Interviewer: The target is a MerR DNA-binding transcriptional regulator from Kribbella: MSILGDMANDYVGIGAAAALYGLPVSTVRWWEKQGVVTPPVGPDGKRRYGERELRQLGMAQLCRSTGLMALDEIALITADDSSAIERRHVVDSRIEQLERQIAELTAARAYLLHFATCRHAESTECQFLTDDLRANTHWRFFDTPDLLSAARQAYQVTGKASIPPVN

The starting binder is a nanobody, numbered sequentially along its chain: EVQLVESGGGVVQPGGSLRLSCAASGSIGRILLSAWYRQAPGKQRELVALITSSGRTASADSVKGRFTISRVNAKDTVYLQMNSLRPEDTALYYCYMKILRGGRLSSYWGQGTLVTVSS

Computed backbone of the complex, before any changes:
């Protein structure tokens, strides 16, 4: 009687919803428990995924896989009562975090590229390393020609005044 | 039933400081977001600052550098440290939380605490 009994059926079960996105059913159940998607439960006790719930699930998958977002953050974005203001701030905060991580990784890669192109047999002959140490350590505060002298001066000022932290 | 109880409001001179606190009570699930909103007379309620369960924060441009939202390890209490207060900060300040319980995320509001900055 199922074909004849519900001609207005606009939903699928959790198995089909999970299959659409290539997710294990257990993952979708966990996301339900975490508030990421809130399918209504029918009189038969089964979850009903309509268009809205499938879009919630799709948005969650995108935020998880592409945005690298935590489930708590995703729940704030997909919740039925989330405001545009809350969603915007959560997303902007994540973008800001990602931009900081990109900048840090970009700097790290640039440093390694310079180090890799240095052809000196010993690290003490690399001008890039010398320039980096002079610029990015407490050596920058001392007018001294070498690292050993800089270390002695840094040690002498310990406990007398605040020295800004190195990166 | 979840109740949010604010405290710390009062009257302060321009340039002064106040610390608002909000404690959640009742049968609590997991707090995913805590925030402070404010409403000045004749104005719409606006977001002041928020903090997520992961510790990420955001603030309105008008209060950046002056107000700091935080949570202590107790988990159920959120604070708003308000420094360098200005007359335009005068408003009723509301605590707000989104709490996950049984797979359902719901919003809760406090009754509000009044902050008056007067010369």
């Amino acid at each position: 009687m199922s074909i004849l009994g519900d001609m207005a059926n606009d939903y699928v079960g959790i198995g089909a919803a999970a299959a659409l996105y290539g997710l294990p059913v257990s993952t979708v159940r966990w996301w339900e428990k975490q508030g990421v998607v809130t399918p209504p439960v029918g009189p038969d006790g089964k979850r009903r995924y309509g268009e809205r719930e499938l879009r919630q699930l799709g948005m969650a998958q995108l935020c998880r896989s592409t945005g690298l977002m935590a489930l708590d953050e995703i729940a704030l974005i997909t919740a039925d009562d989330s405001s545009a203001i809350e969603r915007r701030h959560v997303v902007d905060s994540r973008i800001e975090q990602l931009e900081r991580q990109i900048a840090e990784l970009t700097a790290a890669r640039a440093y390694l590229l310079h180090f890799a192109t240095c052809r000196h047999a010993e690290s003490t002959e690399c001008q890039f390393l010398t320039d980096d140490l002079r610029a990015n350590t407490h050596w920058r505060f001392f007018d001294t020609p070498d690292l050993l002298s800089a270390a002695r001066q840094a040690y002498q000022v310990t406990g007398k005044a605040s020295i800004p932290p190195v990166n | 039933e979840v109740q949010l109880v604010e405290s710390g409001g009062g009257v302060v001179q321009p340039g002064g400081s106040l610390r608002l606190s909000c404690a959640a009570s009742g049968s609590i699930g997991r707090i995913l977001l805590s925030a402070w909103y404010r409403q000045a007379p004749g104005k719409q309620r606006e977001l002041v600052a928020l903090i997520t369960s992961s510790g990420r924060t955001a603030s309105a441009d008008s209060v950046k550098g002056r107000f700091t939202i935080s949570r202590v390890n107790a988990k159920d209490t959120v604070y708003l440290q308000m420094n360098s207060l200005r007359p335009e900060d005068t408003a009723l300040y509301y605590c707000y939380m989104k709490i996950l319980r049984g797979g359902r995320l719901s919003s809760y509001w406090g009754q509000g605490t009044l902050v008056t900055v007067s010369s």

How does it sit?

Designer: The structures, and each verdict on binding, are computed rather than measured. In CDR1, R30 reaches target Q34 and D72, while L32 and L33 cover target L76. CDR2 lies along the target helix bearing H89 and S93. In CDR3, K98 pairs with target D81 and E86, which also hydrogen-bond to binder S107 and Y96, respectively.

Interviewer: What does the swap L105K do?

Designer: L105, in CDR3, rests against target A75 and L76. Lysine is predicted to weaken binding. It hydrogen-bonds to the backbone of target G35 and A75 but leaves L76, suggesting that polar bonds don't repay the lost hydrophobic contact.

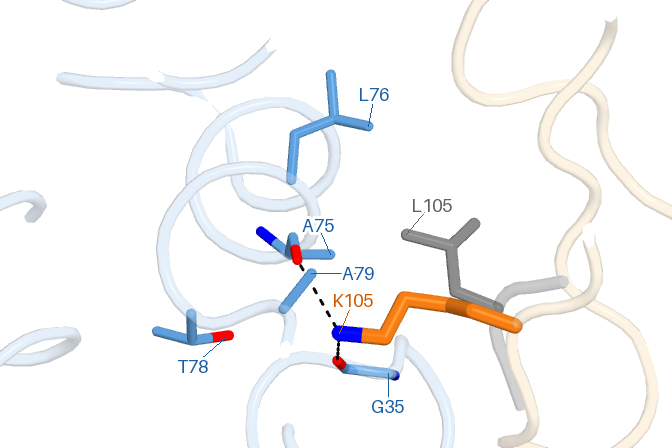
L105K near target G35, A75 and L76, with the old side chain gray, the new one orange and target residues blue. In every panel, a dashed line is a polar contact in that particular model; the description keeps to bonds found in a majority of the models.

Interviewer: And R30K/R56Y?

Designer: R30 bonds to target Q34 and D72. R56, in CDR2, contacts target E73, S93 and Q97, close to the target's positive R94 and R100. Predicted binding is about unchanged, so the start remains the incumbent, our best so far. K30 keeps only the D72 salt bridge, and Y56 lies against target H89 and S93. Gains and losses may cancel.

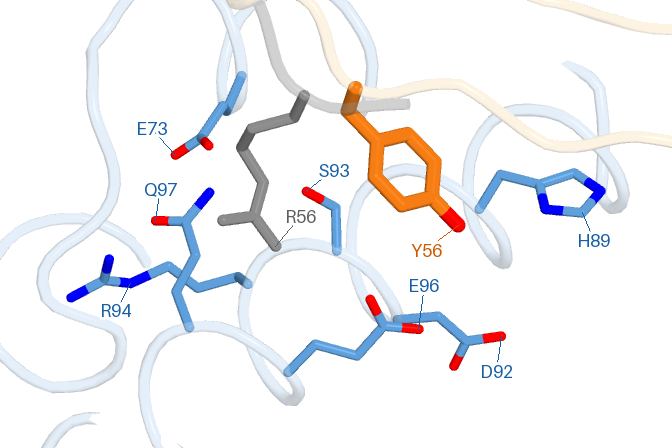
R56Y among target E73, H89, S93 and Q97.

Interviewer: What about A58F?

Designer: A58, in CDR2, touches target H89. The variant is predicted to bind about as tightly and isn't kept. Phenylalanine meets the same histidine and finds no new partner.

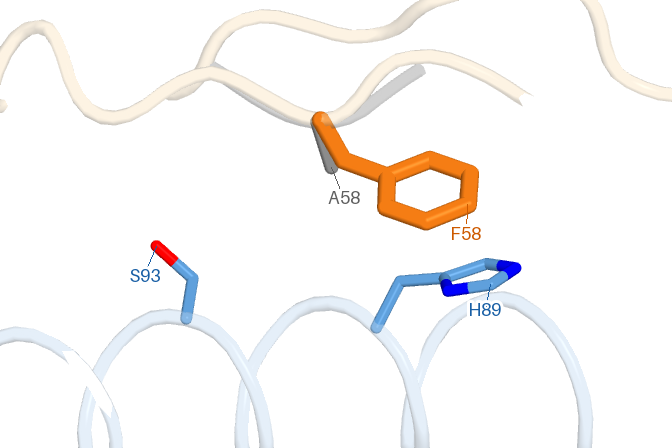
A58F beside target H89 and S93.

Interviewer: How does K98D/L100F fare?

Designer: In CDR3, K98 touches target L76 and forms salt bridges with D81 and E86, while L100 meets target Q34. The pair is predicted to destabilize the complex severely, and no reliable arrangement emerges. Aspartate facing acidic residues plausibly causes repulsion, though this trial can't separate the swaps.

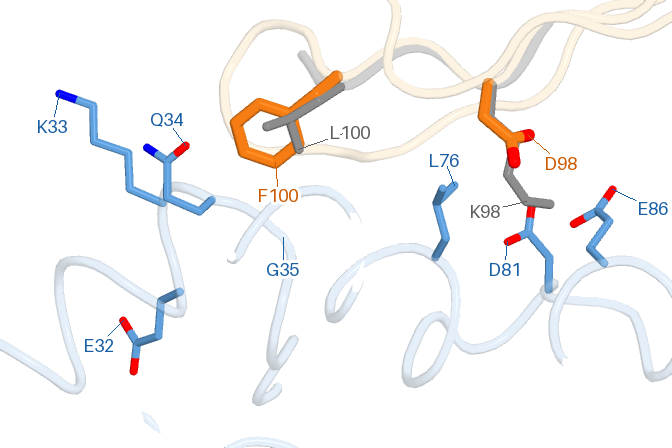
K98D/L100F laid onto the earlier design's pose, near target Q34, L76, D81 and E86.

Interviewer: What happens with G103L?

Designer: G103, in CDR3, only grazes target E32, K33, G35 and T38. Leucine is predicted to weaken binding greatly, and the binder can't be placed with confidence. A greasy side chain may suit this polar patch poorly, but the contacts don't settle it.

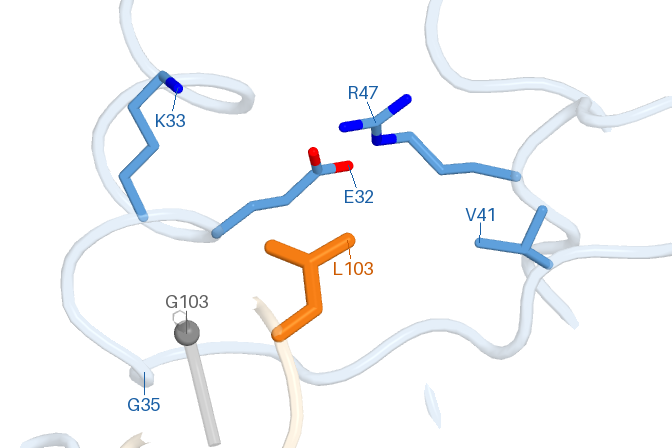
G103L near target E32, K33 and G35.

Interviewer: And R30K/L33N?

Designer: R30 holds target Q34 and D72, and L33 leans on target L76. This variant is predicted to bind far more weakly, with no dependable geometry. Since R30K was tolerated alongside R56Y, I suspect the polar asparagine beside L76, though it isn't tested alone.

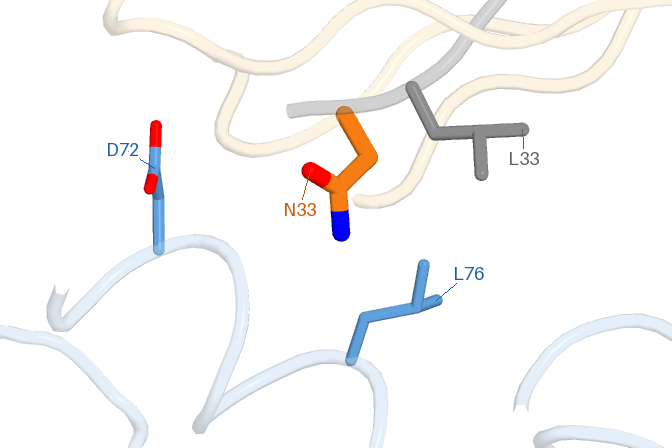
L33N beside target D72 and L76.

Interviewer: What does T52L do?

Designer: T52, in CDR2, scarcely reaches target L76. Leucine is predicted to strengthen binding, and this design becomes the incumbent. L52 settles against target V90, probably adding hydrophobic contact where threonine contributed little.

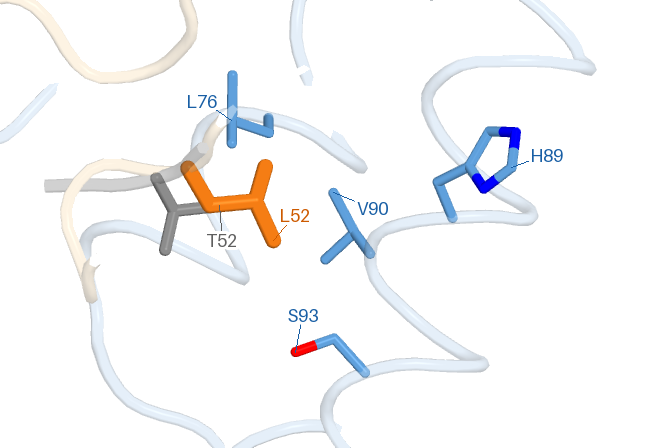
T52L among target L76, H89, V90 and S93.

Interviewer: What about K98L on that background?

Designer: K98 still touches target L76 and pairs with D81 and E86. Leucine is predicted to destabilize the complex sharply, leaving its structure uncertain. It can't form salt bridges, so the charge likely matters more than lysine's hydrocarbon stem.

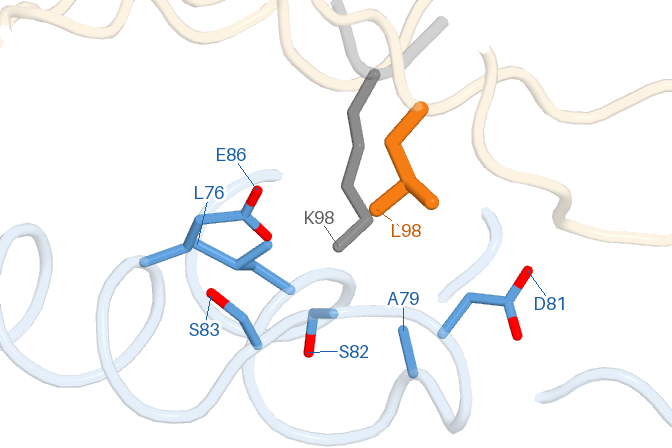
K98L near target L76, D81 and E86.

Interviewer: And G103Q/L105V?

Designer: G103 skims the target around K33, and L105 covers target A75 and L76. Together the swaps are predicted to weaken binding greatly. There is no trustworthy structure to read. Valine may be too short for leucine's contacts, but glutamine could also be responsible.

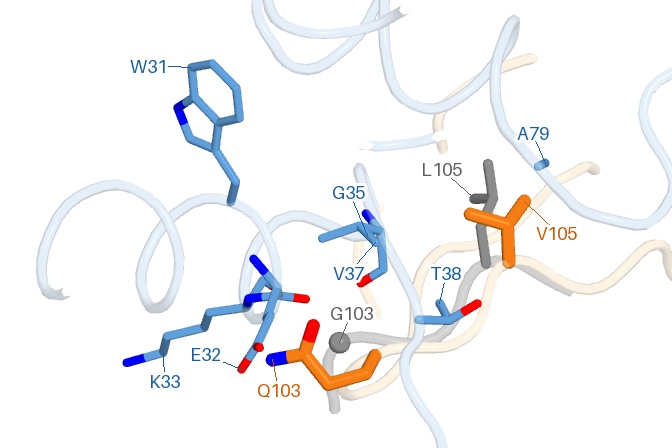
G103Q/L105V laid onto the earlier design's pose, near target E32, K33, G35 and A79.

Interviewer: How does R56W/A58F fare?

Designer: In the incumbent, R56 bonds to target S93 and E96 and touches Q97, with the target's like-charged R100 nearby. A58 meets target H89. The pair is predicted to stabilize the complex and is carried forward. W56 spreads across target H89, D92, S93 and E96, hydrogen-bonding to E96, while F58 stays on H89. Binder K98 also gains contact with target S82. Broader coverage of the helix and less repulsion may explain it. A58F alone was neutral, which hints at tryptophan, but that was before T52L.

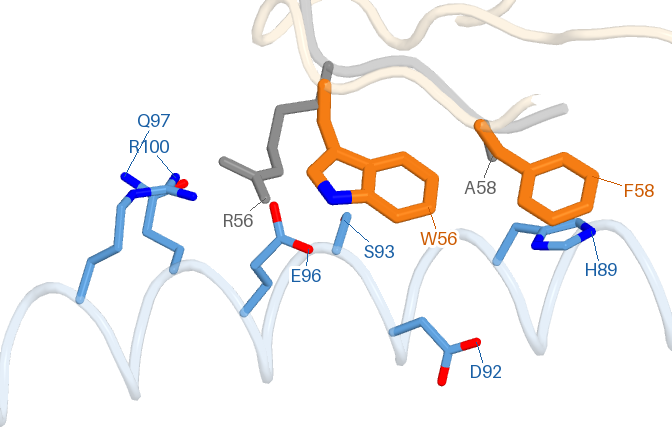
R56W/A58F along target H89, D92, S93 and E96.

Interviewer: What happens with R30K/W56R?

Designer: R30 links target Q34 and D72, and W56 covers that stretch of helix. The variant is predicted to bind more weakly. K30 keeps D72 but loses Q34. R56 contacts target S93 and pairs with E96, but leaves H89 and D92. Binder S53 also loses its bond to D72. This fits a useful role for tryptophan, although R30K may share the blame.

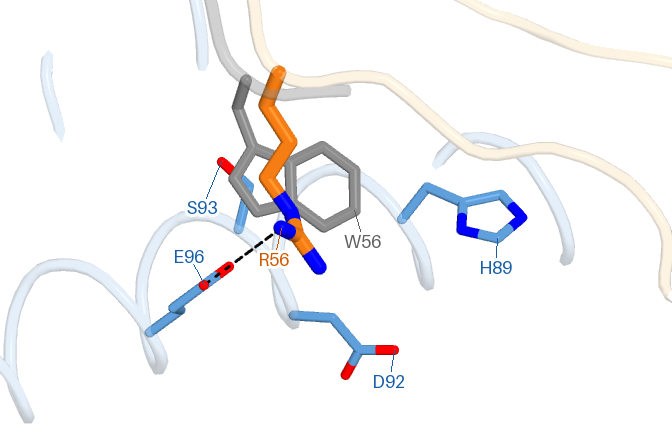
W56R beside target H89, D92, S93 and E96.

Interviewer: And L52I/L105Y?

Designer: L52 sits against target V90, and L105 against target A75 and L76. The combination is predicted to destabilize the complex severely, with no credible placement. Both sites may be sensitive to shape, since isoleucine branches earlier and tyrosine is bulkier, but neither swap is isolated.

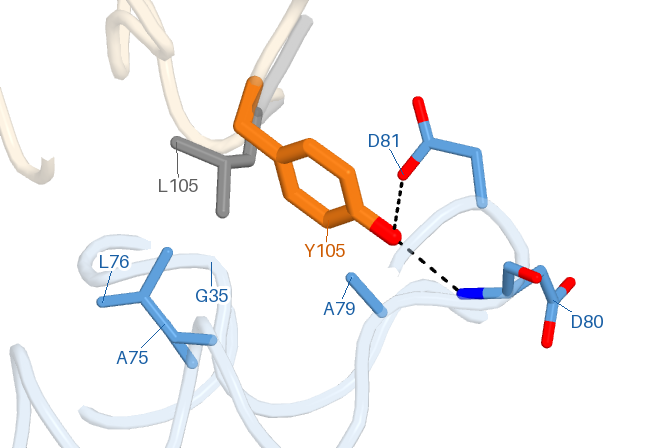
L105Y near target A75, L76 and A79.

Interviewer: What does S53Y do?

Designer: S53, in CDR2, hydrogen-bonds to target D72. Tyrosine is predicted to weaken binding. It hardly meets D72, presumably because its hydroxyl sits too far out to replace serine's.

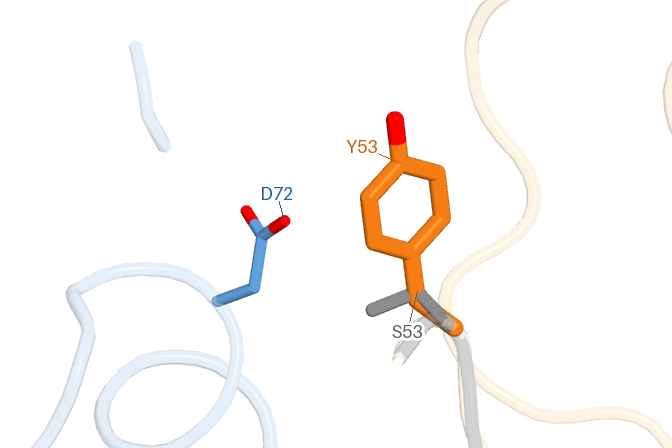
S53Y beside target D72.

Interviewer: What about G103E?

Designer: G103 still only brushes target E32, K33, G35 and T38. Predicted binding holds about level, and the incumbent stays. E103 lies against target K33, while binder S53 loses its bond to target D72, possibly offsetting any gain. So glycine isn't essential here.

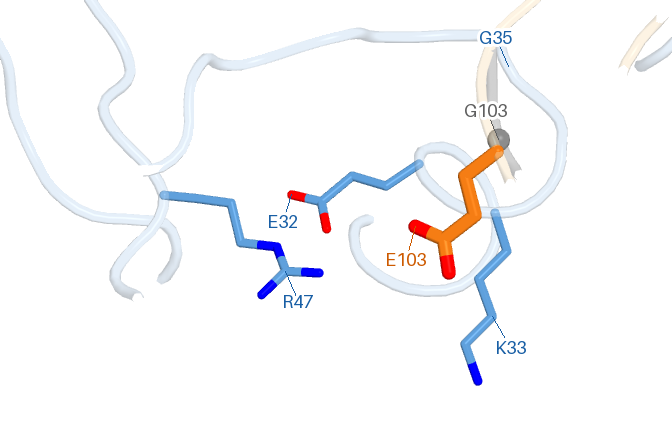
G103E near target E32, K33, G35 and R47.

Interviewer: And K98L in the present incumbent?

Designer: Here K98 touches target L76 and S82 and bridges D81 and E86. The variant is again predicted to bind far more weakly, with no reliable pose. The improved CDR2 apparently can't make up for those salt bridges.

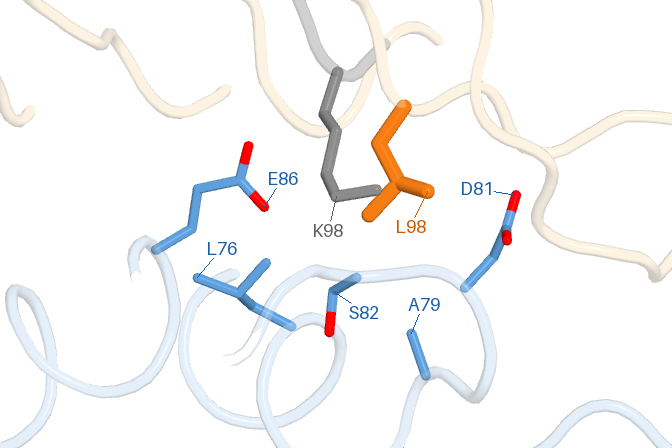
K98L among target L76, D81, S82 and E86.

Interviewer: Which design comes out best?

Designer: The one carrying T52L/R56W/A58F: EVQLVESGGGVVQPGGSLRLSCAASGSIGRILLSAWYRQAPGKQRELVALILSSGWTFSADSVKGRFTISRVNAKDTVYLQMNSLRPEDTALYYCYMKILRGGRLSSYWGQGTLVTVSS

It is predicted to bind far more tightly than the start, with moderate confidence in the modelled interface.

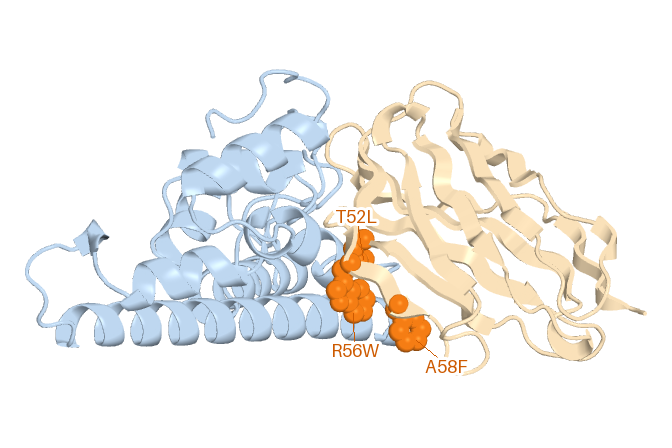
The whole final complex, target pale blue and binder pale orange, with side chains that differ from the start as orange spheres.

Interviewer: What does this target want from a binder?

Designer: The predictions favor a positive lysine at binder position 98, facing target D81 and E86, with binder Y96 and S107 adding hydrogen bonds. They favor leucine at binder 105, and probably 33, around target L76, and at binder 52 against target V90. Binder W56 and F58 together suit the target helix from H89 to E96. Target D72 pairs with binder R30 and prefers serine to tyrosine at binder 53.

They argue against removing the charge at binder 98, putting polar side chains in place of the leucines around target L76, or using leucine at binder 103, where glycine and glutamate are both accepted.